User: The target is a Mor transcription activator domain-containing protein from Hyphomicrobiales.

Target sequence: MSDEQRSAELLGLLGADAFLRLAEEYGGTRLYIPRSGDTTDLAKQLGAKAACKLGERYAGTYIRVPLAREHRARHYRQIGQSNAEIARRLGMTETGVDKLFGRMPGKPVKGSHDPRQIDLFSSN

Starting nanobody, numbered sequentially along the chain: QVQLVESGGGLVQAGGSLRLSCAASGYTDSLAIMGWFRQAPGKEREGVAAMRVADGSTLYADSVKGRFTISRDKGKNTVYLQMDSLKPEDTATYYCAALEIKFSGERKIHWGQGTQVTVSS

Backbone model:
């Protein structure tokens, strides 16, 4: 199964937030999914709902967790990180990050960094 | 789940100093802003200081500029509020707050339970 196929499967099963937490914690590794009752460590990392879904679908098997670099890079840009910090988090060069963003449909917008927007923070 | 725990509040004489701490735990990698708010009885909650996590840029309410300093522990998601030259009007419950931007795009504000600061004349 390709990384793209695995990513689509895990995204559909877990939703965006849990999938990307899985990729951040375990990306690029083979992750053993315990048989029933032993998903406690996954639940601590991913939340109980996501751990339960992984257990229901994959119990007793290993899954290859994708790096999900495109999804992670987009998110990290949205929270305001520089290309240098994104590169460090993804294990890439800054040039690699530039190329990654250049391949994306619609560049992610860097998050606002205007310190005077404290009222917007408080009004949520 | 992001959790915020404040500490450092207390009773202090006017002109004195206090340092508040706020430790963020859980999944903190999607926090964009951390800051401090305060609320006195019968008044609206107001922003005091904020720091953008990515670059450390800061913003202060006019009423605390030059007296309060927000800072952070490098490599951890702990922020501090150094409060100097305290006045009785600084008396309030102080709340740590953190803005999370989730991978789904949802924006969520996390609040601590608050710590009381009382400045006596």
């Amino acid at each position: 199964m390709s990384d793209e196929q695995r990513s689509a499967e895990l995204l559909g099963l877990l939703g965006a937030d849990a999938f990307l937490r899985l990729a951040e914690e375990y990306g690029g590794t083979r992750l053993y999914i315990p048989r029933s009752g032993d998903t406690t460590d996954l639940a601590k990392q991913l939340g109980a709902k996501a751990a339960c879904k992984l257990g229901e679908r994959y119990a007793g098997t290993y899954i290859r967790v994708p790096l999900a670099r495109e999804h992670r890079a987009r998110h990290y840009r949205q929270i305001g990180q520089s290309n240098a910090e994104i590169a460090r988090r993804l294990g890439m060069t800054e040039t690699g990050v530039d190329k990654l963003f250049g391949r994306m449909p619609g560049k992610p917008v860097k998050g606002s960094h205007d310190p005077r927007q404290i009222d917007l923070f408080s009004s949520n | 789940q992001v959790q915020l725990v404040e500490s450092g509040g207390g009773l202090v004489q006017a002109g004195g100093s206090l340092r508040l701490s706020c430790a963020a735990s859980g999944y903190t990698d999607s926090l964009a802003i951390m800051g401090w708010f305060r609320q006195a009885p019968g008044k609206e909650r107001e922003g005091v200081a904020a720091m953008r996590v990515a670059d450390g840029s800061t913003l202060y309410a006019d009423s605390v500029k030059g007296r309060f300093t927000i800072s952070r522990d490098k490599g951890k998601n702990t922020v501090y509020l150094q409060m100097d030259s305290l006045k009785p009007e600084d008396t309030a419950t102080y709340y740590c707050a953190a803005l999370e931007i989730k991978f789904s795009g949802e924006r969520k504000i996390h609040w601590g339970q608050g710590t009381q600061v009382t400045v006596s004349s």

Advisor: All structures and binding effects here are computed predictions, not measurements.

User: What happens with binder Ala54 to Leu and Ile101 to Leu?

Advisor: This design is expected to be a weaker binder than the start. The mutations lie in the binding loops CDR2 and CDR3, respectively, but neither design docks reliably enough for contacts to explain the result.

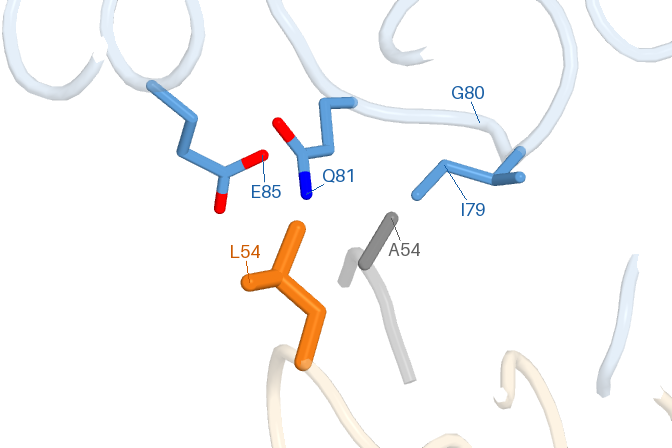
Ala54 to Leu is shown with target Ile79, Gly80, Gln81 and Glu85 (old side chain gray, new orange, target blue). Each close-up shows one of several predicted models, with close polar atoms joined by dashes; the text counts only contacts that most of the models share.

User: What about Asp29 to Gly, in CDR1?

Advisor: Expect a weaker binder than the start. Glycine removes a negative charge and loosens the backbone, but the placement is too uncertain to tell which matters.

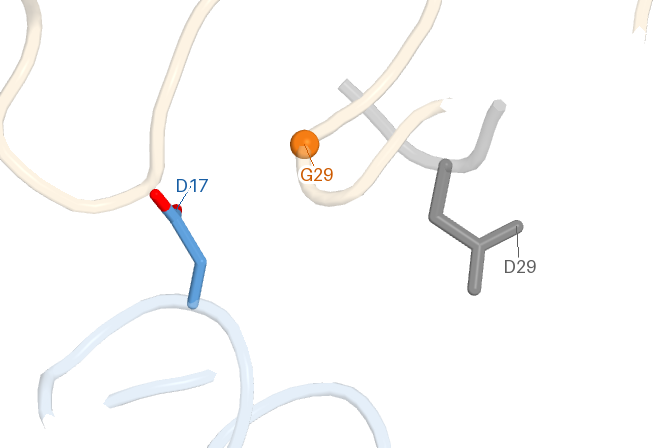
Asp29 to Gly appears with target Asp17, the old binder overlaid on the new pose.

User: And Tyr27 to Gln?

Advisor: It is also expected to bind more weakly. CDR1 trades an aromatic ring for a flexible amide, with no dependable contacts to compare.

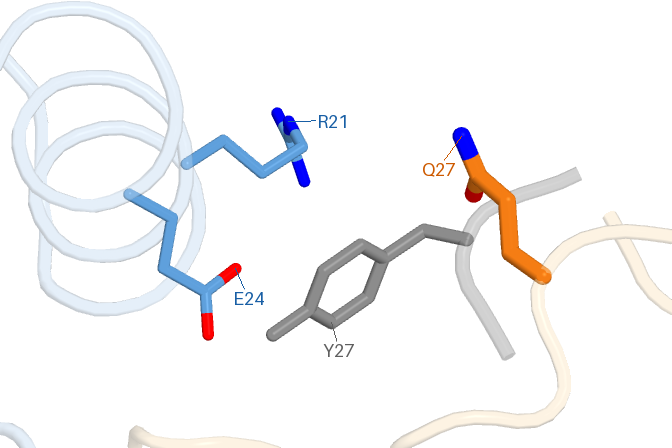
Tyr27 to Gln is shown with target Arg21 and Glu24.

User: Ile33 to Trp with Phe103 to Ile?

Advisor: The pair is expected to make a weaker binder. CDR1 gains bulk and CDR3 loses a ring, but their effects cannot be separated, and the docking remains unsettled.

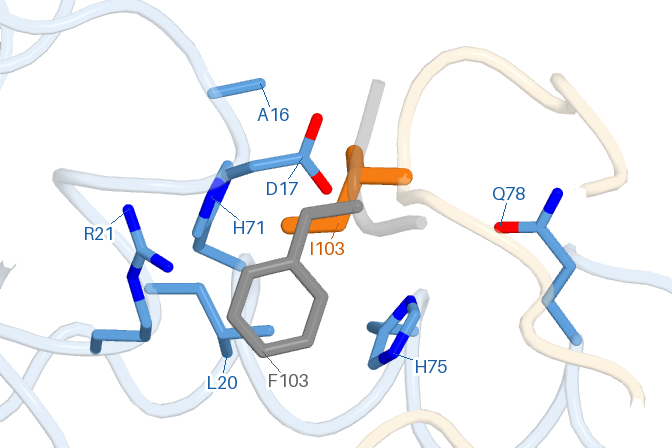
Phe103 to Ile appears with target residues including Asp17, Leu20 and His75.

User: How does Asp29 to Pro fare?

Advisor: Weaker binding is predicted. Proline restricts the backbone and removes the charge, though no trustworthy structure links either to the outcome.

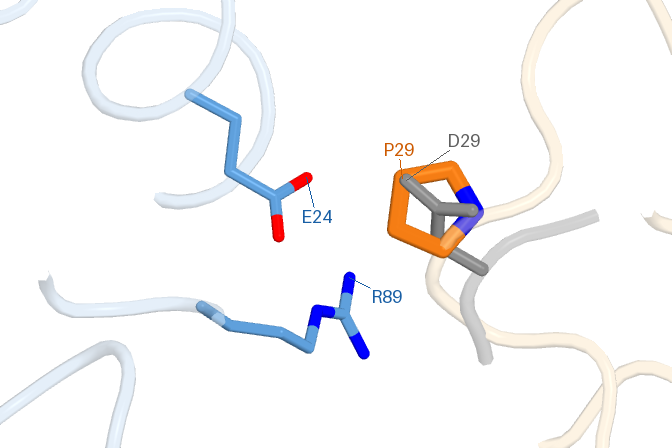
Asp29 to Pro is shown with target Glu24 and Arg89.

User: Ala98 to Leu plus Arg107 to Tyr?

Advisor: This is expected to be a weaker binder, leaving the start as the best design so far. CDR3 becomes more hydrophobic and less positive, but its contacts are unresolved.

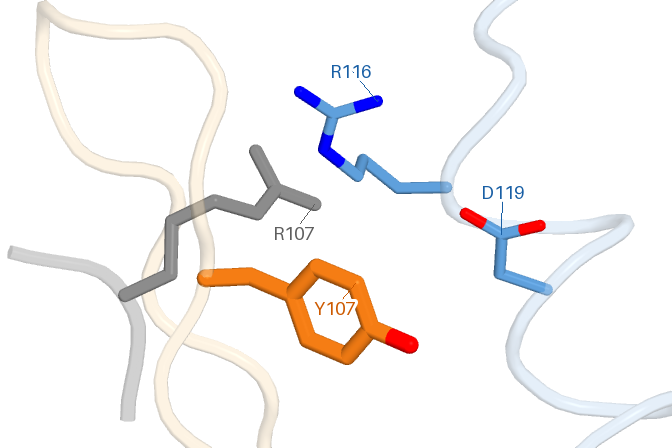
Arg107 to Tyr appears with target Arg116 and Asp119, the old binder overlaid on the new pose.

User: What about Asp29 to Asn with Ile33 to Leu?

Advisor: This is expected to be a much stronger binder, and both mutations carry forward. The nanobody now has a credible placement: its Asn29 hydrogen-bonds to and rests against target Glu24, while its Leu33 meets target Phe121. A neutral amide can donate a hydrogen bond to glutamate, which would repel aspartate, and leucine suits an aromatic surface. Either mutation, or both, could account for the gain.

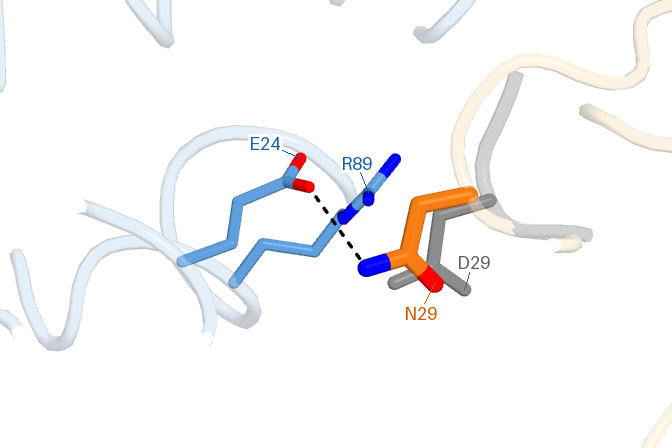
Asp29 to Asn is shown with target Glu24 and Arg89.

User: On that background, what does Ala54 to Leu do?

Advisor: A much weaker binder is expected. The alanine sits against target loop residues Gly80 and Gln81, whereas with leucine the docking becomes unreliable. There may be too little room for a larger side chain.

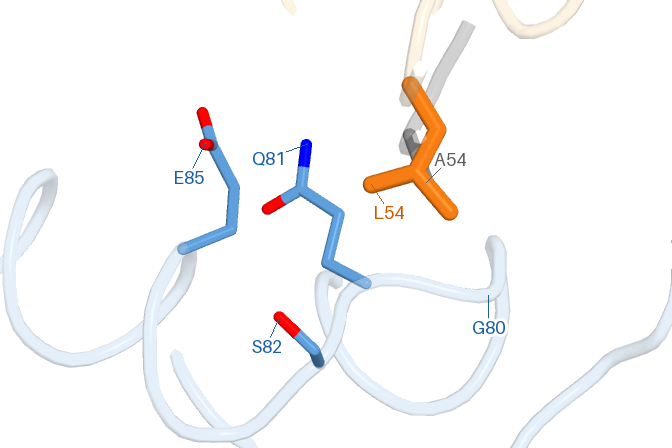
Ala54 to Leu appears with target Gly80, Gln81, Ser82 and Glu85.

User: And Ser30 to Asn, in CDR1?

Advisor: It is expected to be a stronger binder and becomes the best design so far. Like serine, asparagine touches and hydrogen-bonds to target His75, so the benefit may arise elsewhere. Binder Phe103 leaves target Ala16 and settles against Asp17, Leu20 and Arg21, although binder Asn29 and Ile101 lose packing against target Glu24 and Gln78, respectively.

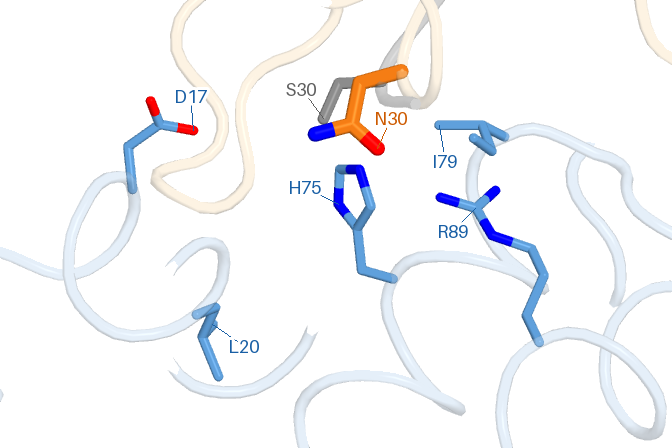
Ser30 to Asn is shown with target residues including His75, Ile79 and Arg89.

User: Leu33 to Val together with Leu59 to Ser?

Advisor: That design is expected to bind far more weakly. Valine keeps leucine's contacts with target Leu120 and Phe121. In CDR2, serine replaces packing against target Arg116, Gln117 and Ile118 with a hydrogen bond to the Gln117 backbone. Lost nonpolar contact may be the cost, but neither mutation is isolated, and binder Asn29 also loses its backbone hydrogen bond to target Arg89.

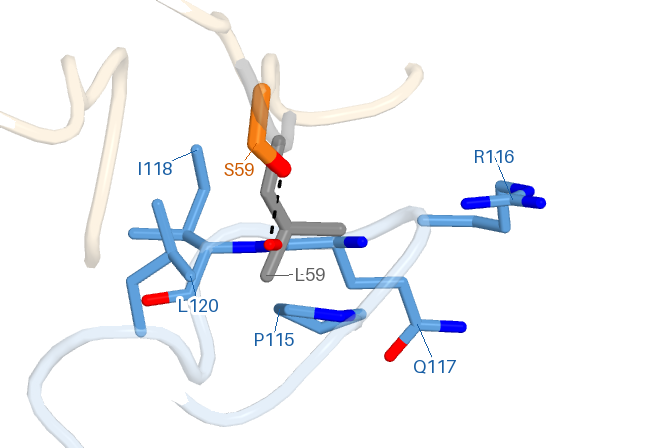
Leu59 to Ser appears with target Pro115 through Ile118 and Leu120.

User: What about Leu59 to Glu?

Advisor: The prediction is a weaker binder. Glutamate gives up leucine's packing and lies near target Asp119, where the negative charges probably repel. The nanobody shifts, and its Leu33 and Phe37 come away from target Phe121.

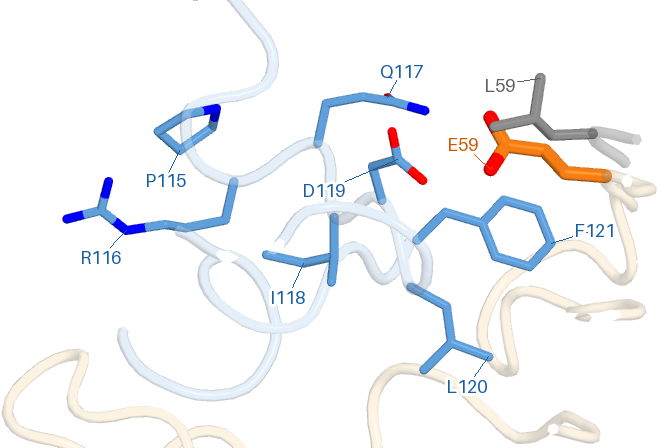
Leu59 to Glu is shown with target Pro115 through Phe121.

User: Ala54 to Leu with Leu59 to Phe?

Advisor: Expect a much weaker binder. The original residues touch target Gly80 and Arg116 through Ile118, respectively, but the mutant cannot be placed reliably. Leu54 is already unfavorable alone, so this says little about phenylalanine.

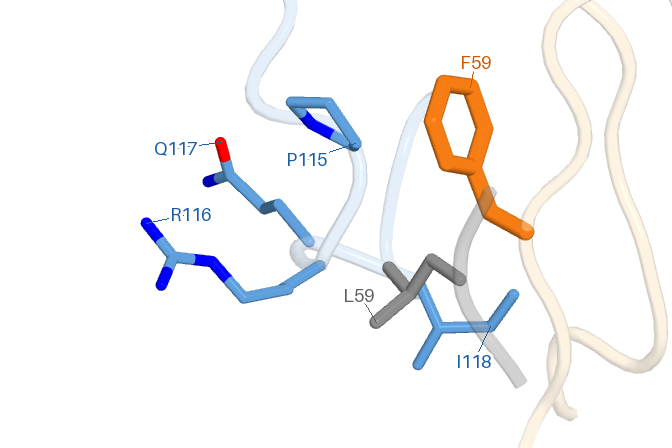
Leu59 to Phe appears with target Pro115 through Ile118.

User: How does Phe103 to Val fare?

Advisor: It is expected to be a weaker binder. Valine retains the backbone hydrogen bond to target Asp17 and contacts with Asp17, Leu20 and His75. It picks up target Ala16 but loses Arg21, Glu24 and Tyr76, suggesting that the larger ring better spans this helical surface.

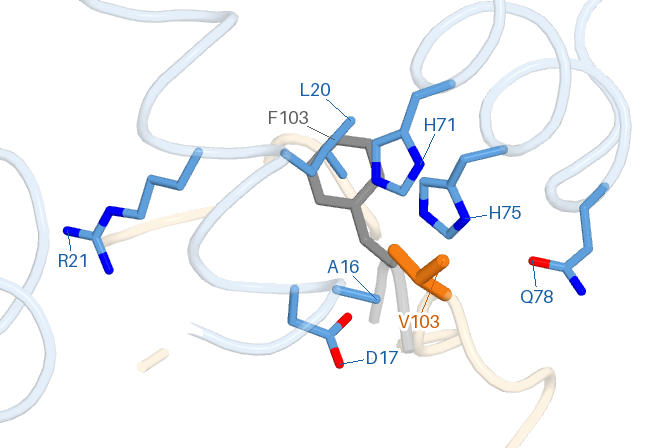
Phe103 to Val is shown with target residues including Ala16, Asp17, Leu20 and His75.

User: And Ala98 to Leu alone?

Advisor: Binding is predicted to weaken. Alanine only grazes target Phe121, and leucine finds no consistent partner. The nanobody moves, breaking the hydrogen bonds from its Asn29 backbone to target Arg89 and from its Asn30 to target His75. The added bulk may disturb how the loops sit.

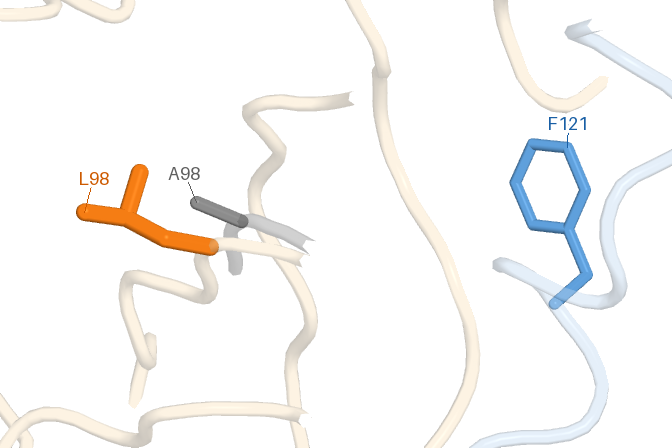
Ala98 to Leu appears with target Phe121.

User: What does Ala54 to Gly do?

Advisor: A stronger binder is expected, making this the best design so far. Where alanine rests on target Gly80, glycine merely brushes Gly80, Gln81 and Ser82. Binder Asn29 gains a backbone hydrogen bond to target Gln81 and a side-chain one to Arg89, while binder Asn30 loses packing against target His75. Removing the methyl group may let the loops settle better, consistent with leucine's poor showing here.

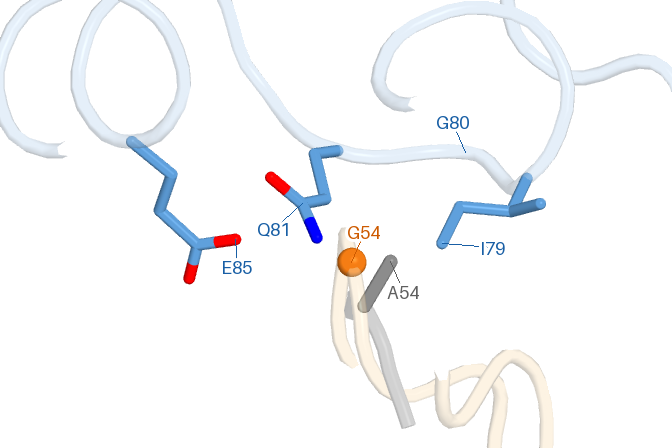
Ala54 to Gly is shown with target Ile79, Gly80, Gln81 and Glu85.

User: Asn29 to Ser?

Advisor: This is expected to be a far weaker binder. Serine still hydrogen-bonds to target Arg89, but loses asparagine's packing there and its bonds to Glu24 and Gln81. The longer amide, both donor and acceptor, seems better able to bridge the acidic and basic partners.

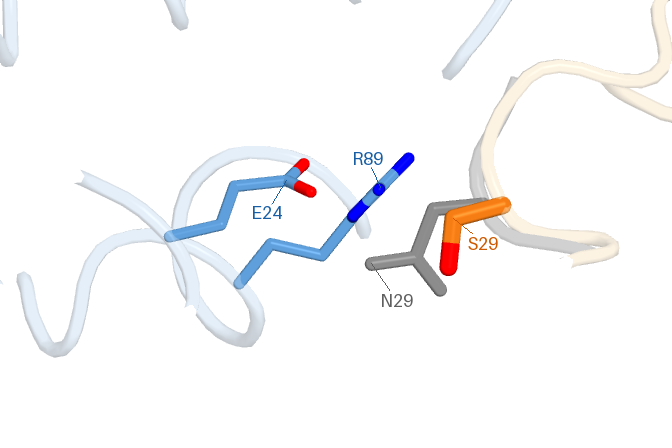
Asn29 to Ser appears with target Glu24 and Arg89.

User: Tyr27 to Ile with Leu99 to Asn?

Advisor: Together they are expected to give a much weaker binder. Beforehand, Tyr27 lies against target Arg21 and Glu24 and hydrogen-bonds to the latter, while Leu99 in CDR3 touches target Phe121. Afterward, no reliable docking emerges. Losing tyrosine's ring and hydroxyl could hurt, as could making position 99 polar.

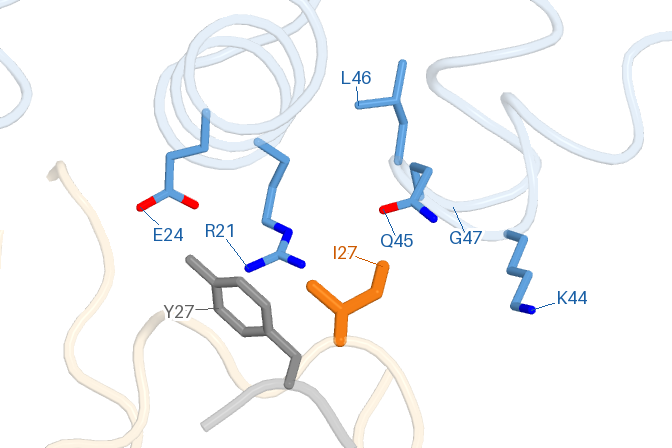
Tyr27 to Ile is shown with target Arg21, Glu24 and Lys44 through Gly47.

User: Which design is best overall?

Advisor: The one carrying Asp29 to Asn, Ser30 to Asn, Ile33 to Leu and Ala54 to Gly. It is expected to be a much stronger binder than the start, with moderate confidence in its modeled interface.

Its sequence: QVQLVESGGGLVQAGGSLRLSCAASGYTNNLALMGWFRQAPGKEREGVAAMRVGDGSTLYADSVKGRFTISRDKGKNTVYLQMDSLKPEDTATYYCAALEIKFSGERKIHWGQGTQVTVSS

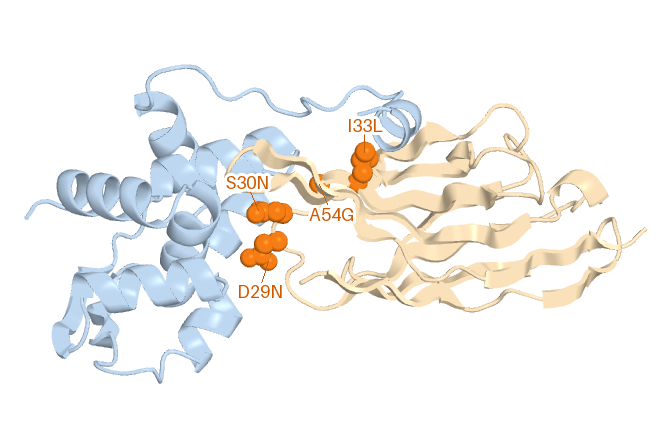
The whole complex shows the target in pale blue, the binder in pale orange and mutated side chains as orange spheres.

User: What does this target want from a binder?

Advisor: The predictions favor amides in CDR1: Asn29 linking target Glu24, Gln81 and Arg89, and Asn30 meeting target His75. They favor aromatic rings at binder positions 27 and 103, against the helical surface around target Arg21 and Glu24. Hydrophobic binder residues Leu33, Phe37, Ala97, Leu99 and Ile109 gather around target Phe121, while binder Leu59 covers target Pro115, Arg116 and Ile118.

On the binder, the predictions favor glycine at 54 and argue against bulk at 54 or 98, negative charge at 59, and smaller side chains at 29 or 103.